Editing a minibinder against a Cryobacterium DUF1508 protein

The starting design is a helical minibinder of 71 residues, modelled against an arginine-rich face of a DUF1508 domain-containing protein from Cryobacterium.

Target sequence: MSTSASVVFSAFISATDPRLQGWLSHRGNLQANEYASDRVVRSPSSRDSRGETANDRGHAPQAGIWRLLAPNGREIGRSSSVYGAFTVAQTHVLDLQTRVDRMVATTVTGPSAGTHGWVMSVDDISVMTSGRWYGTTSTTKDACAGAREAFRNALVMADARRLMPSGARRPRLPSSTPHLAGSW

Starting binder sequence: MPFTEKELQEVKDEFPDVDEDMFEFLLSDAIQYDDEKEAEEEAKFLKEVMGYSDEEIEVYKKLWKLYIKSQ

The two are predicted to dock like this:
Amino acid sequence: MSTSASVVFSAFISATDPRLQGWLSHRGNLQANEYASDRVVRSPSSRDSRGETANDRGHAPQAGIWRLLAPNGREIGRSSSVYGAFTVAQTHVLDLQTRVDRMVATTVTGPSAGTHGWVMSVDDISVMTSGRWYGTTSTTKDACAGAREAFRNALVMADARRLMPSGARRPRLPSSTPHLAGSW
Amino acid sequence: MPFTEKELQEVKDEFPDVDEDMFEFLLSDAIQYDDEKEAEEEAKFLKEVMGYSDEEIEVYKKLWKLYIKSQ
Repeated sequence: MSTSASVVFSAFISATDPRLQGWLSHRGNLQANEYASDRVVRSPSSRDSRGETANDRGHAPQAGIWRLLAPNGREIGRSSSVYGAFTVAQTHVLDLQTRVDRMVATTVTGPSAGTHGWVMSVDDISVMTSGRWYGTTSTTKDACAGAREAFRNALVMADARRLMPSGARRPRLPSSTPHLAGSW
Repeated sequence: MPFTEKELQEVKDEFPDVDEDMFEFLLSDAIQYDDEKEAEEEAKFLKEVMGYSDEEIEVYKKLWKLYIKSQ
């Protein structure tokens, strides 16, 4: 019987997957209410110290995310970032687990009246968000606090699941599915 | 898991074109909601914002019903 939350990784195999676009749209709604804050400094292009290695070329074939799951499998948080490779995502999560006490929570008003979400940041960079909207700010803050504590000691998975586009057949896989650096 | 593998397999059998990993994704979402109004609002969110197919929304709804029954 597990008493620990877990961080699970998922990749969208197609860059045009509507569900990836929906993920980004939800993140945008949570960050739209942070527009008056220093969001430009945290954009991927402003974070590109060399330009060439973190380029926003729109040619990356895959994008991945993580979710924080309670022991019973309920989603209680999700990555703010989208990652180009499994090892980048996993390494980031492990690093974030060393910084939980520096996480700052912000409650965000949703696009519909009476809805609220949360964003958790380290050094003004969003790192984890709610995956749902809540009906009150009190409930939102309670969920956020629970997610922070669950994340602290969550079991970080060593592999990722690949979400096939809707209606696509899963390709035949070899007996093992290695995770290579620079890919999902 | 809040309900049995048999119950989950019955839903999977009804929706053979929905990917198995997507079932698990939808389950983790569905068991967040203990109230029917919230679950209905989530179904709209999944369709209108998250880009889920109508079939994936039906799976979500069936998984939510199994979850509530198990409570």

The binder's second helix supplies much of the contact. Its Phe25 rests against the target's Trp23, Arg67 and Leu163, while Ser28, Ile31 and Gln32 follow the target loop from Asn72 to Glu75. Binder Phe45 and Met50 meet a target helix around His26, and several acidic binder residues pair with target arginines. Every structure and every effect on binding here is computed, not measured.

1. Q: Binder Asp21, in the second helix, lies against target Arg161 and forms salt bridges with it and Arg170. What does D21S do? A: The modelled interface deteriorates sharply, and the starting design remains the incumbent, or best so far. The variant has no reliable placement. Serine may be too short to lie against Arg161 as aspartate does.

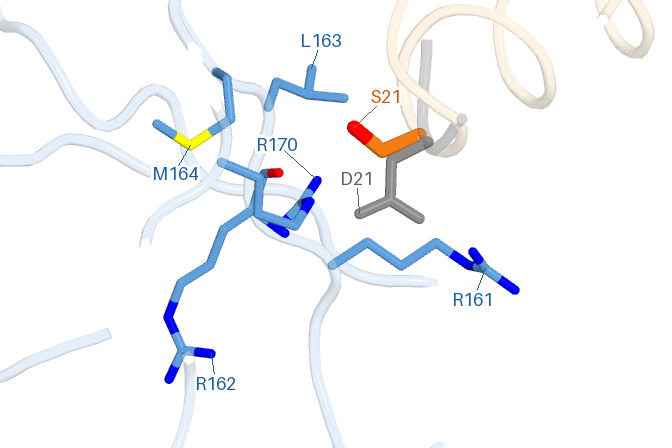
D21S overlaid on the earlier pose, with the old side chain gray, the new one orange and target residues, including Arg161 and Arg170, blue. Dashes in these pictures mark polar contacts in a single prediction; the text follows the consensus of the predictions, so the two can differ.

2. Q: What about P16E, at a binder loop proline with no lasting target contact? A: Predicted affinity falls steeply, so proline stays. Glu16 makes no steady contact either. Elsewhere, binder Phe25 gains target Ser10 and binder Asp34 pairs with target Arg74, while binder Ile31 loses target Asn72. These shifts do not explain the drop, though proline's rigidity may help shape the loop.

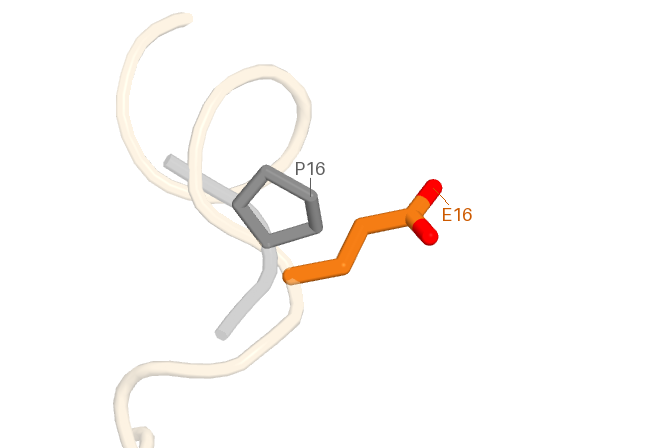
P16E, with no target residue near enough to draw.

3. Q: Binder Gln32, in the second helix, touches target Arg74, Glu75 and Arg132, and its backbone hydrogen-bonds to Arg132. How does Q32N fare? A: It is predicted to be very harmful and is dropped. No dependable binding arrangement emerges. Asparagine keeps the amide but is a carbon shorter, which suggests that reach matters here.

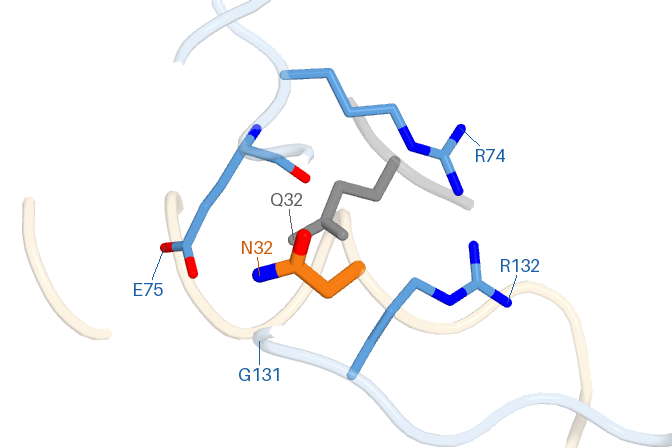
Q32N beside target Arg74, Glu75 and Arg132.

4. Q: In the fourth helix, binder Glu56 forms a salt bridge with target Arg19 and a hydrogen bond with Ser166. What follows from E56D? A: The modelled interaction gets much weaker, and the incumbent stands. The binder's position becomes uncertain. The charge is unchanged, so the shorter side chain probably struggles to reach its partners.

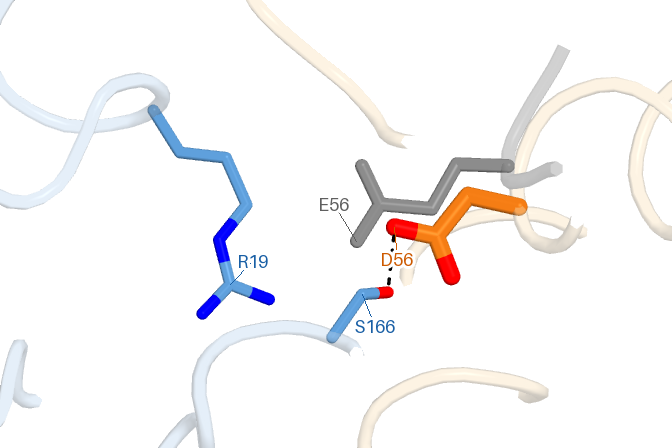
E56D with target Arg19 and Ser166.

5. Q: Binder Glu42, in the third helix, has no steady partner on the target. What happens with E42D? A: Predicted affinity rises, and this variant becomes the incumbent. Asp42 also lacks a steady partner, so contacts do not account for the gain. An indirect effect on the binder's helices is possible.

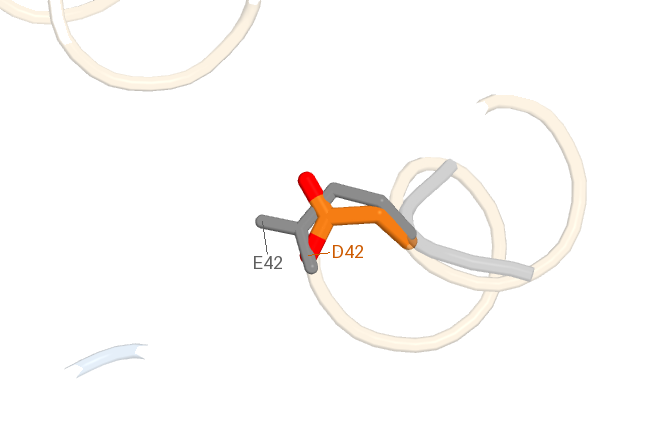
E42D, with no target residue within drawing distance.

6. Q: The ring of binder Phe25 nestles against target Trp23, Arg67 and Leu163. What is the effect of F25A? A: The modelled interface deteriorates badly, and phenylalanine is kept. The variant cannot be placed with confidence. Alanine's methyl group presumably leaves bare the nonpolar surface that the ring covers.

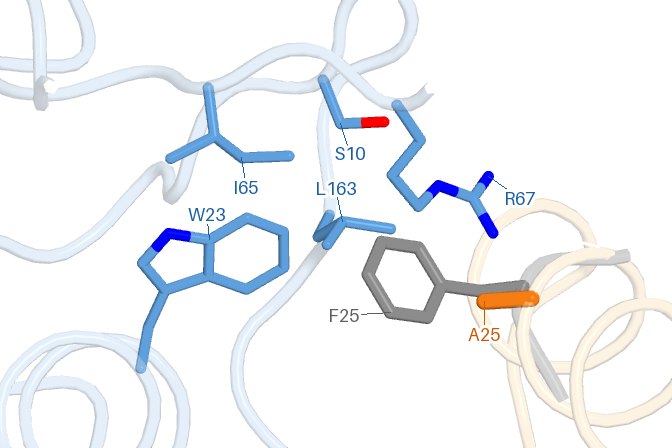
F25A overlaid on the earlier pose, among target residues including Trp23, Arg67 and Leu163.

7. Q: In the incumbent, binder Asp21 rests on target Arg161 without a steady salt bridge. What does D21N bring? A: The modelled interface improves, and the edit joins E42D in a new incumbent. Asn21 still touches Arg161 and adds a hydrogen bond to the backbone of target Arg162. Binder Asp19 gains a hydrogen bond to the target's Met164 backbone and binder Asp29 pairs with target Arg67, although binder Phe25 loses target Trp23. A likely reason is that asparagine keeps aspartate's size while offering a hydrogen-bond donor to the target strand.

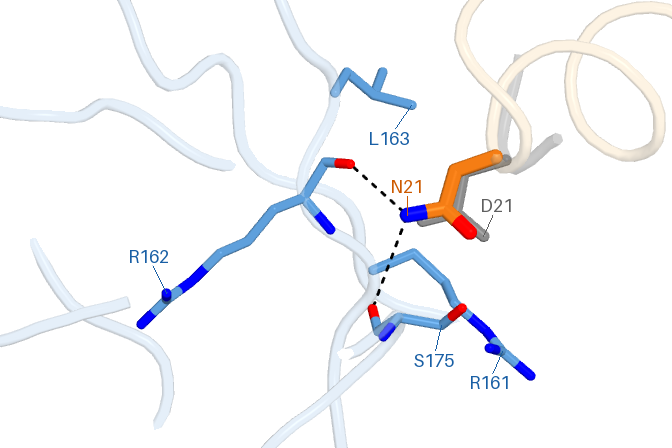
D21N alongside target Arg161, Arg162 and Leu163.

8. Q: Binder Asp19, in a loop, leans on target Met164 and hydrogen-bonds to its backbone. How does D19N turn out? A: Predicted affinity falls a long way, so Asp19 stays. There is no trustworthy pose to inspect. A carboxylate may accept that hydrogen bond better than an amide, and its charge should suit the arginine-rich surroundings.

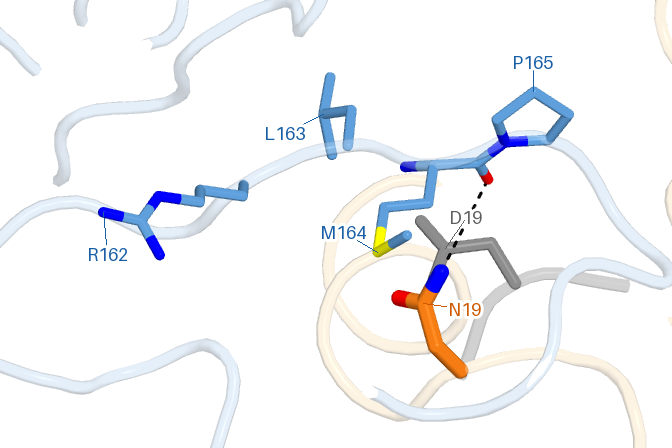
D19N beside the target stretch from Arg162 to Pro165.

9. Q: In the same loop, binder Asp17 forms a salt bridge with target Arg169. What comes of D17N? A: It is predicted to be harmless but brings no clear gain, leaving the incumbent in place. Asn17 has no steady target contact. The lost bridge apparently contributes little, as is common for charge pairs exposed to water.

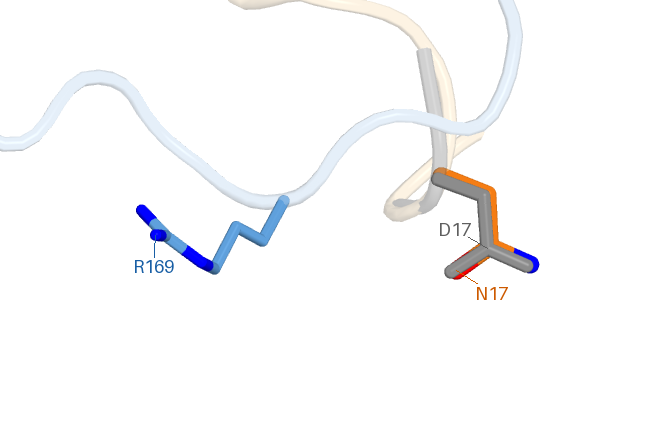
D17N with target Arg169.

10. Q: Binder Ser28 hydrogen-bonds to the backbone of target Gly73, and its own backbone bonds to that of Glu75. What does S28R do? A: The modelled interaction gets far weaker, and serine is retained. No convincing pose is found. A long, positive side chain plausibly sits poorly near the target's Arg67 and Arg74.

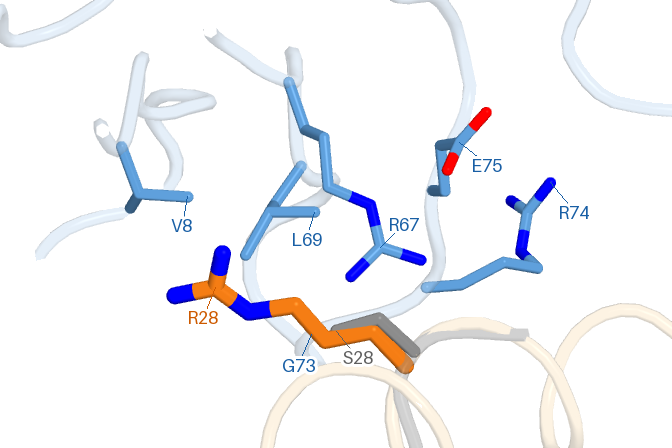
S28R overlaid on the earlier pose, near target Arg67, Gly73, Arg74 and Glu75.

11. Q: Binder Asn21 touches target Arg161 and bonds to the Arg162 backbone. How does N21W compare? A: Predicted affinity falls, and asparagine stays. Trp21 still lies against Arg161, but the Arg162 bond disappears, as does the one from binder Asp19 to target Met164. Together with the other variants here, this suggests that a medium-sized polar group fits best.

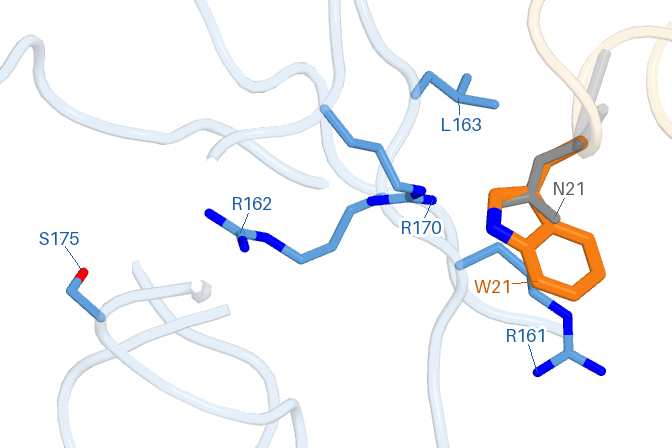
N21W among target residues including Arg161, Arg162 and Arg170.

12. Q: S28K puts lysine in place of the binder serine that bonds to target Gly73 and Glu75. What is the result? A: The edit is predicted to be strongly harmful and is set aside. The binder's placement is again unreliable. As with arginine, the inferred problem is losing the hydroxyl's hydrogen bond while bringing positive charge toward target arginines.

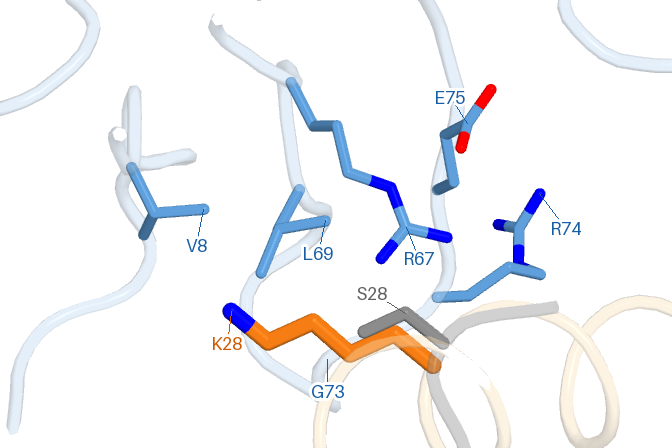
S28K overlaid on the earlier pose, near target Arg67, Leu69 and Gly73 to Glu75.

13. Q: What happens with S28Q, where glutamine replaces that serine against the target's Gly73 and Glu75 backbone? A: Predicted affinity holds about level, so the incumbent keeps Ser28. Gln28 loses the Gly73 bond but preserves the backbone link to Glu75, hydrogen-bonds to target Arg67 and lies against Arg67 and Leu69. Binder Phe25 also regains target Trp23. There seems to be room for a longer, neutral side chain that makes compensating polar contacts.

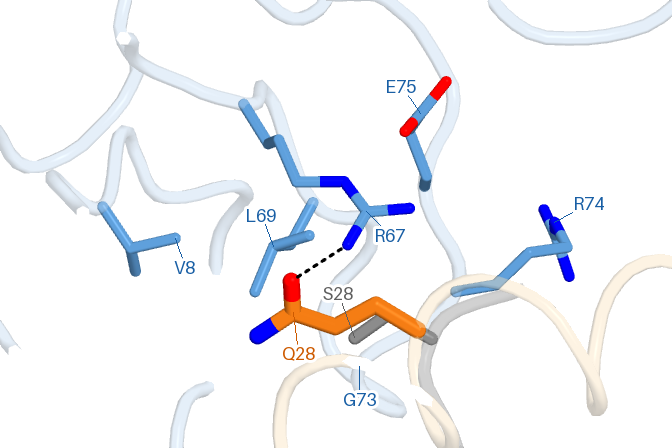
S28Q with target Arg67, Leu69, Gly73 and Glu75.

14. Q: Binder Glu20, in the second helix, forms a salt bridge with target Arg172. How does E20S fare? A: The modelled interface deteriorates severely, and the incumbent is unchanged. The variant settles into no reliable pose. Serine has neither the charge nor the reach for that bridge, and it may also make the helix less stable.

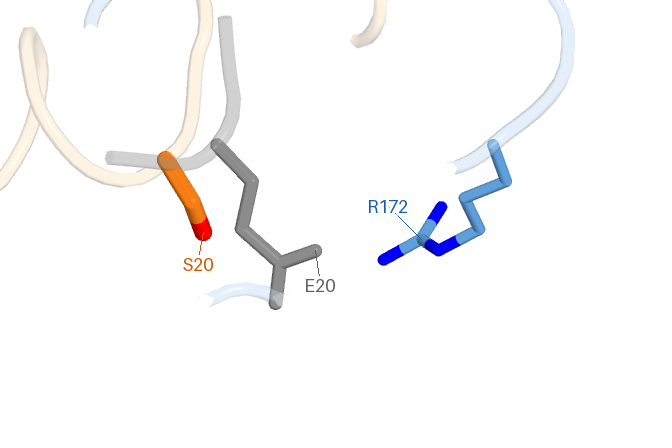
E20S with target Arg172.

15. Q: What does S28L do at the binder serine that hydrogen-bonds to target Gly73 and Glu75? A: Predicted affinity falls sharply, and serine stays. The contacts are too uncertain to read. Since glutamine is tolerated, size alone is an unlikely cause, and leucine's branched shape or lack of a polar group seems more plausible.

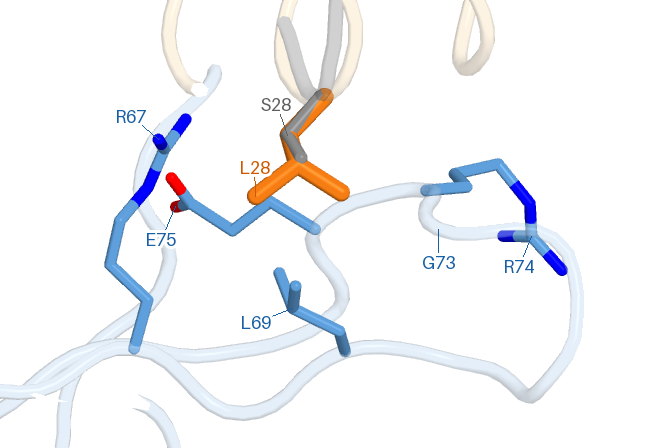
S28L overlaid on the earlier pose, near target Arg67, Leu69 and Gly73 to Glu75.

The best design overall carries E42D and D21N. Its interface is modelled with confidence, and its predicted interaction is far stronger than the starting design's.

Final binder sequence: MPFTEKELQEVKDEFPDVDENMFEFLLSDAIQYDDEKEAEEDAKFLKEVMGYSDEEIEVYKKLWKLYIKSQ

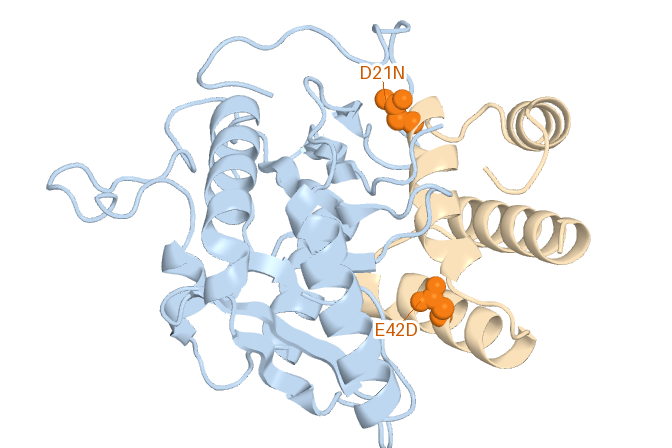
The whole final complex, with the target pale blue, the binder pale orange and the changed side chains, Asn21 and Asp42, as orange spheres.

Against this target, the predictions favor a binder whose second helix combines packing with well-placed hydrogen bonds. That means a large nonpolar ring at 25, asparagine at 21 facing the target's Arg162 backbone, serine or glutamine at 28, and glutamine's full length at 32. Binder Met22, Ile31, Tyr33, Met50 and Tyr52 add packing, though no trial tests them.

Around that core, the predictions favor acidic side chains at binder Asp19, Glu20 and Glu56, while the charge at 17 appears dispensable. They also prefer Pro16 and Asp42, although neither steadily touches the target. They argue against shortening residues 25, 32 or 56, neutralizing 19 or 20, putting serine or tryptophan at 21, and placing leucine or a positive charge at 28.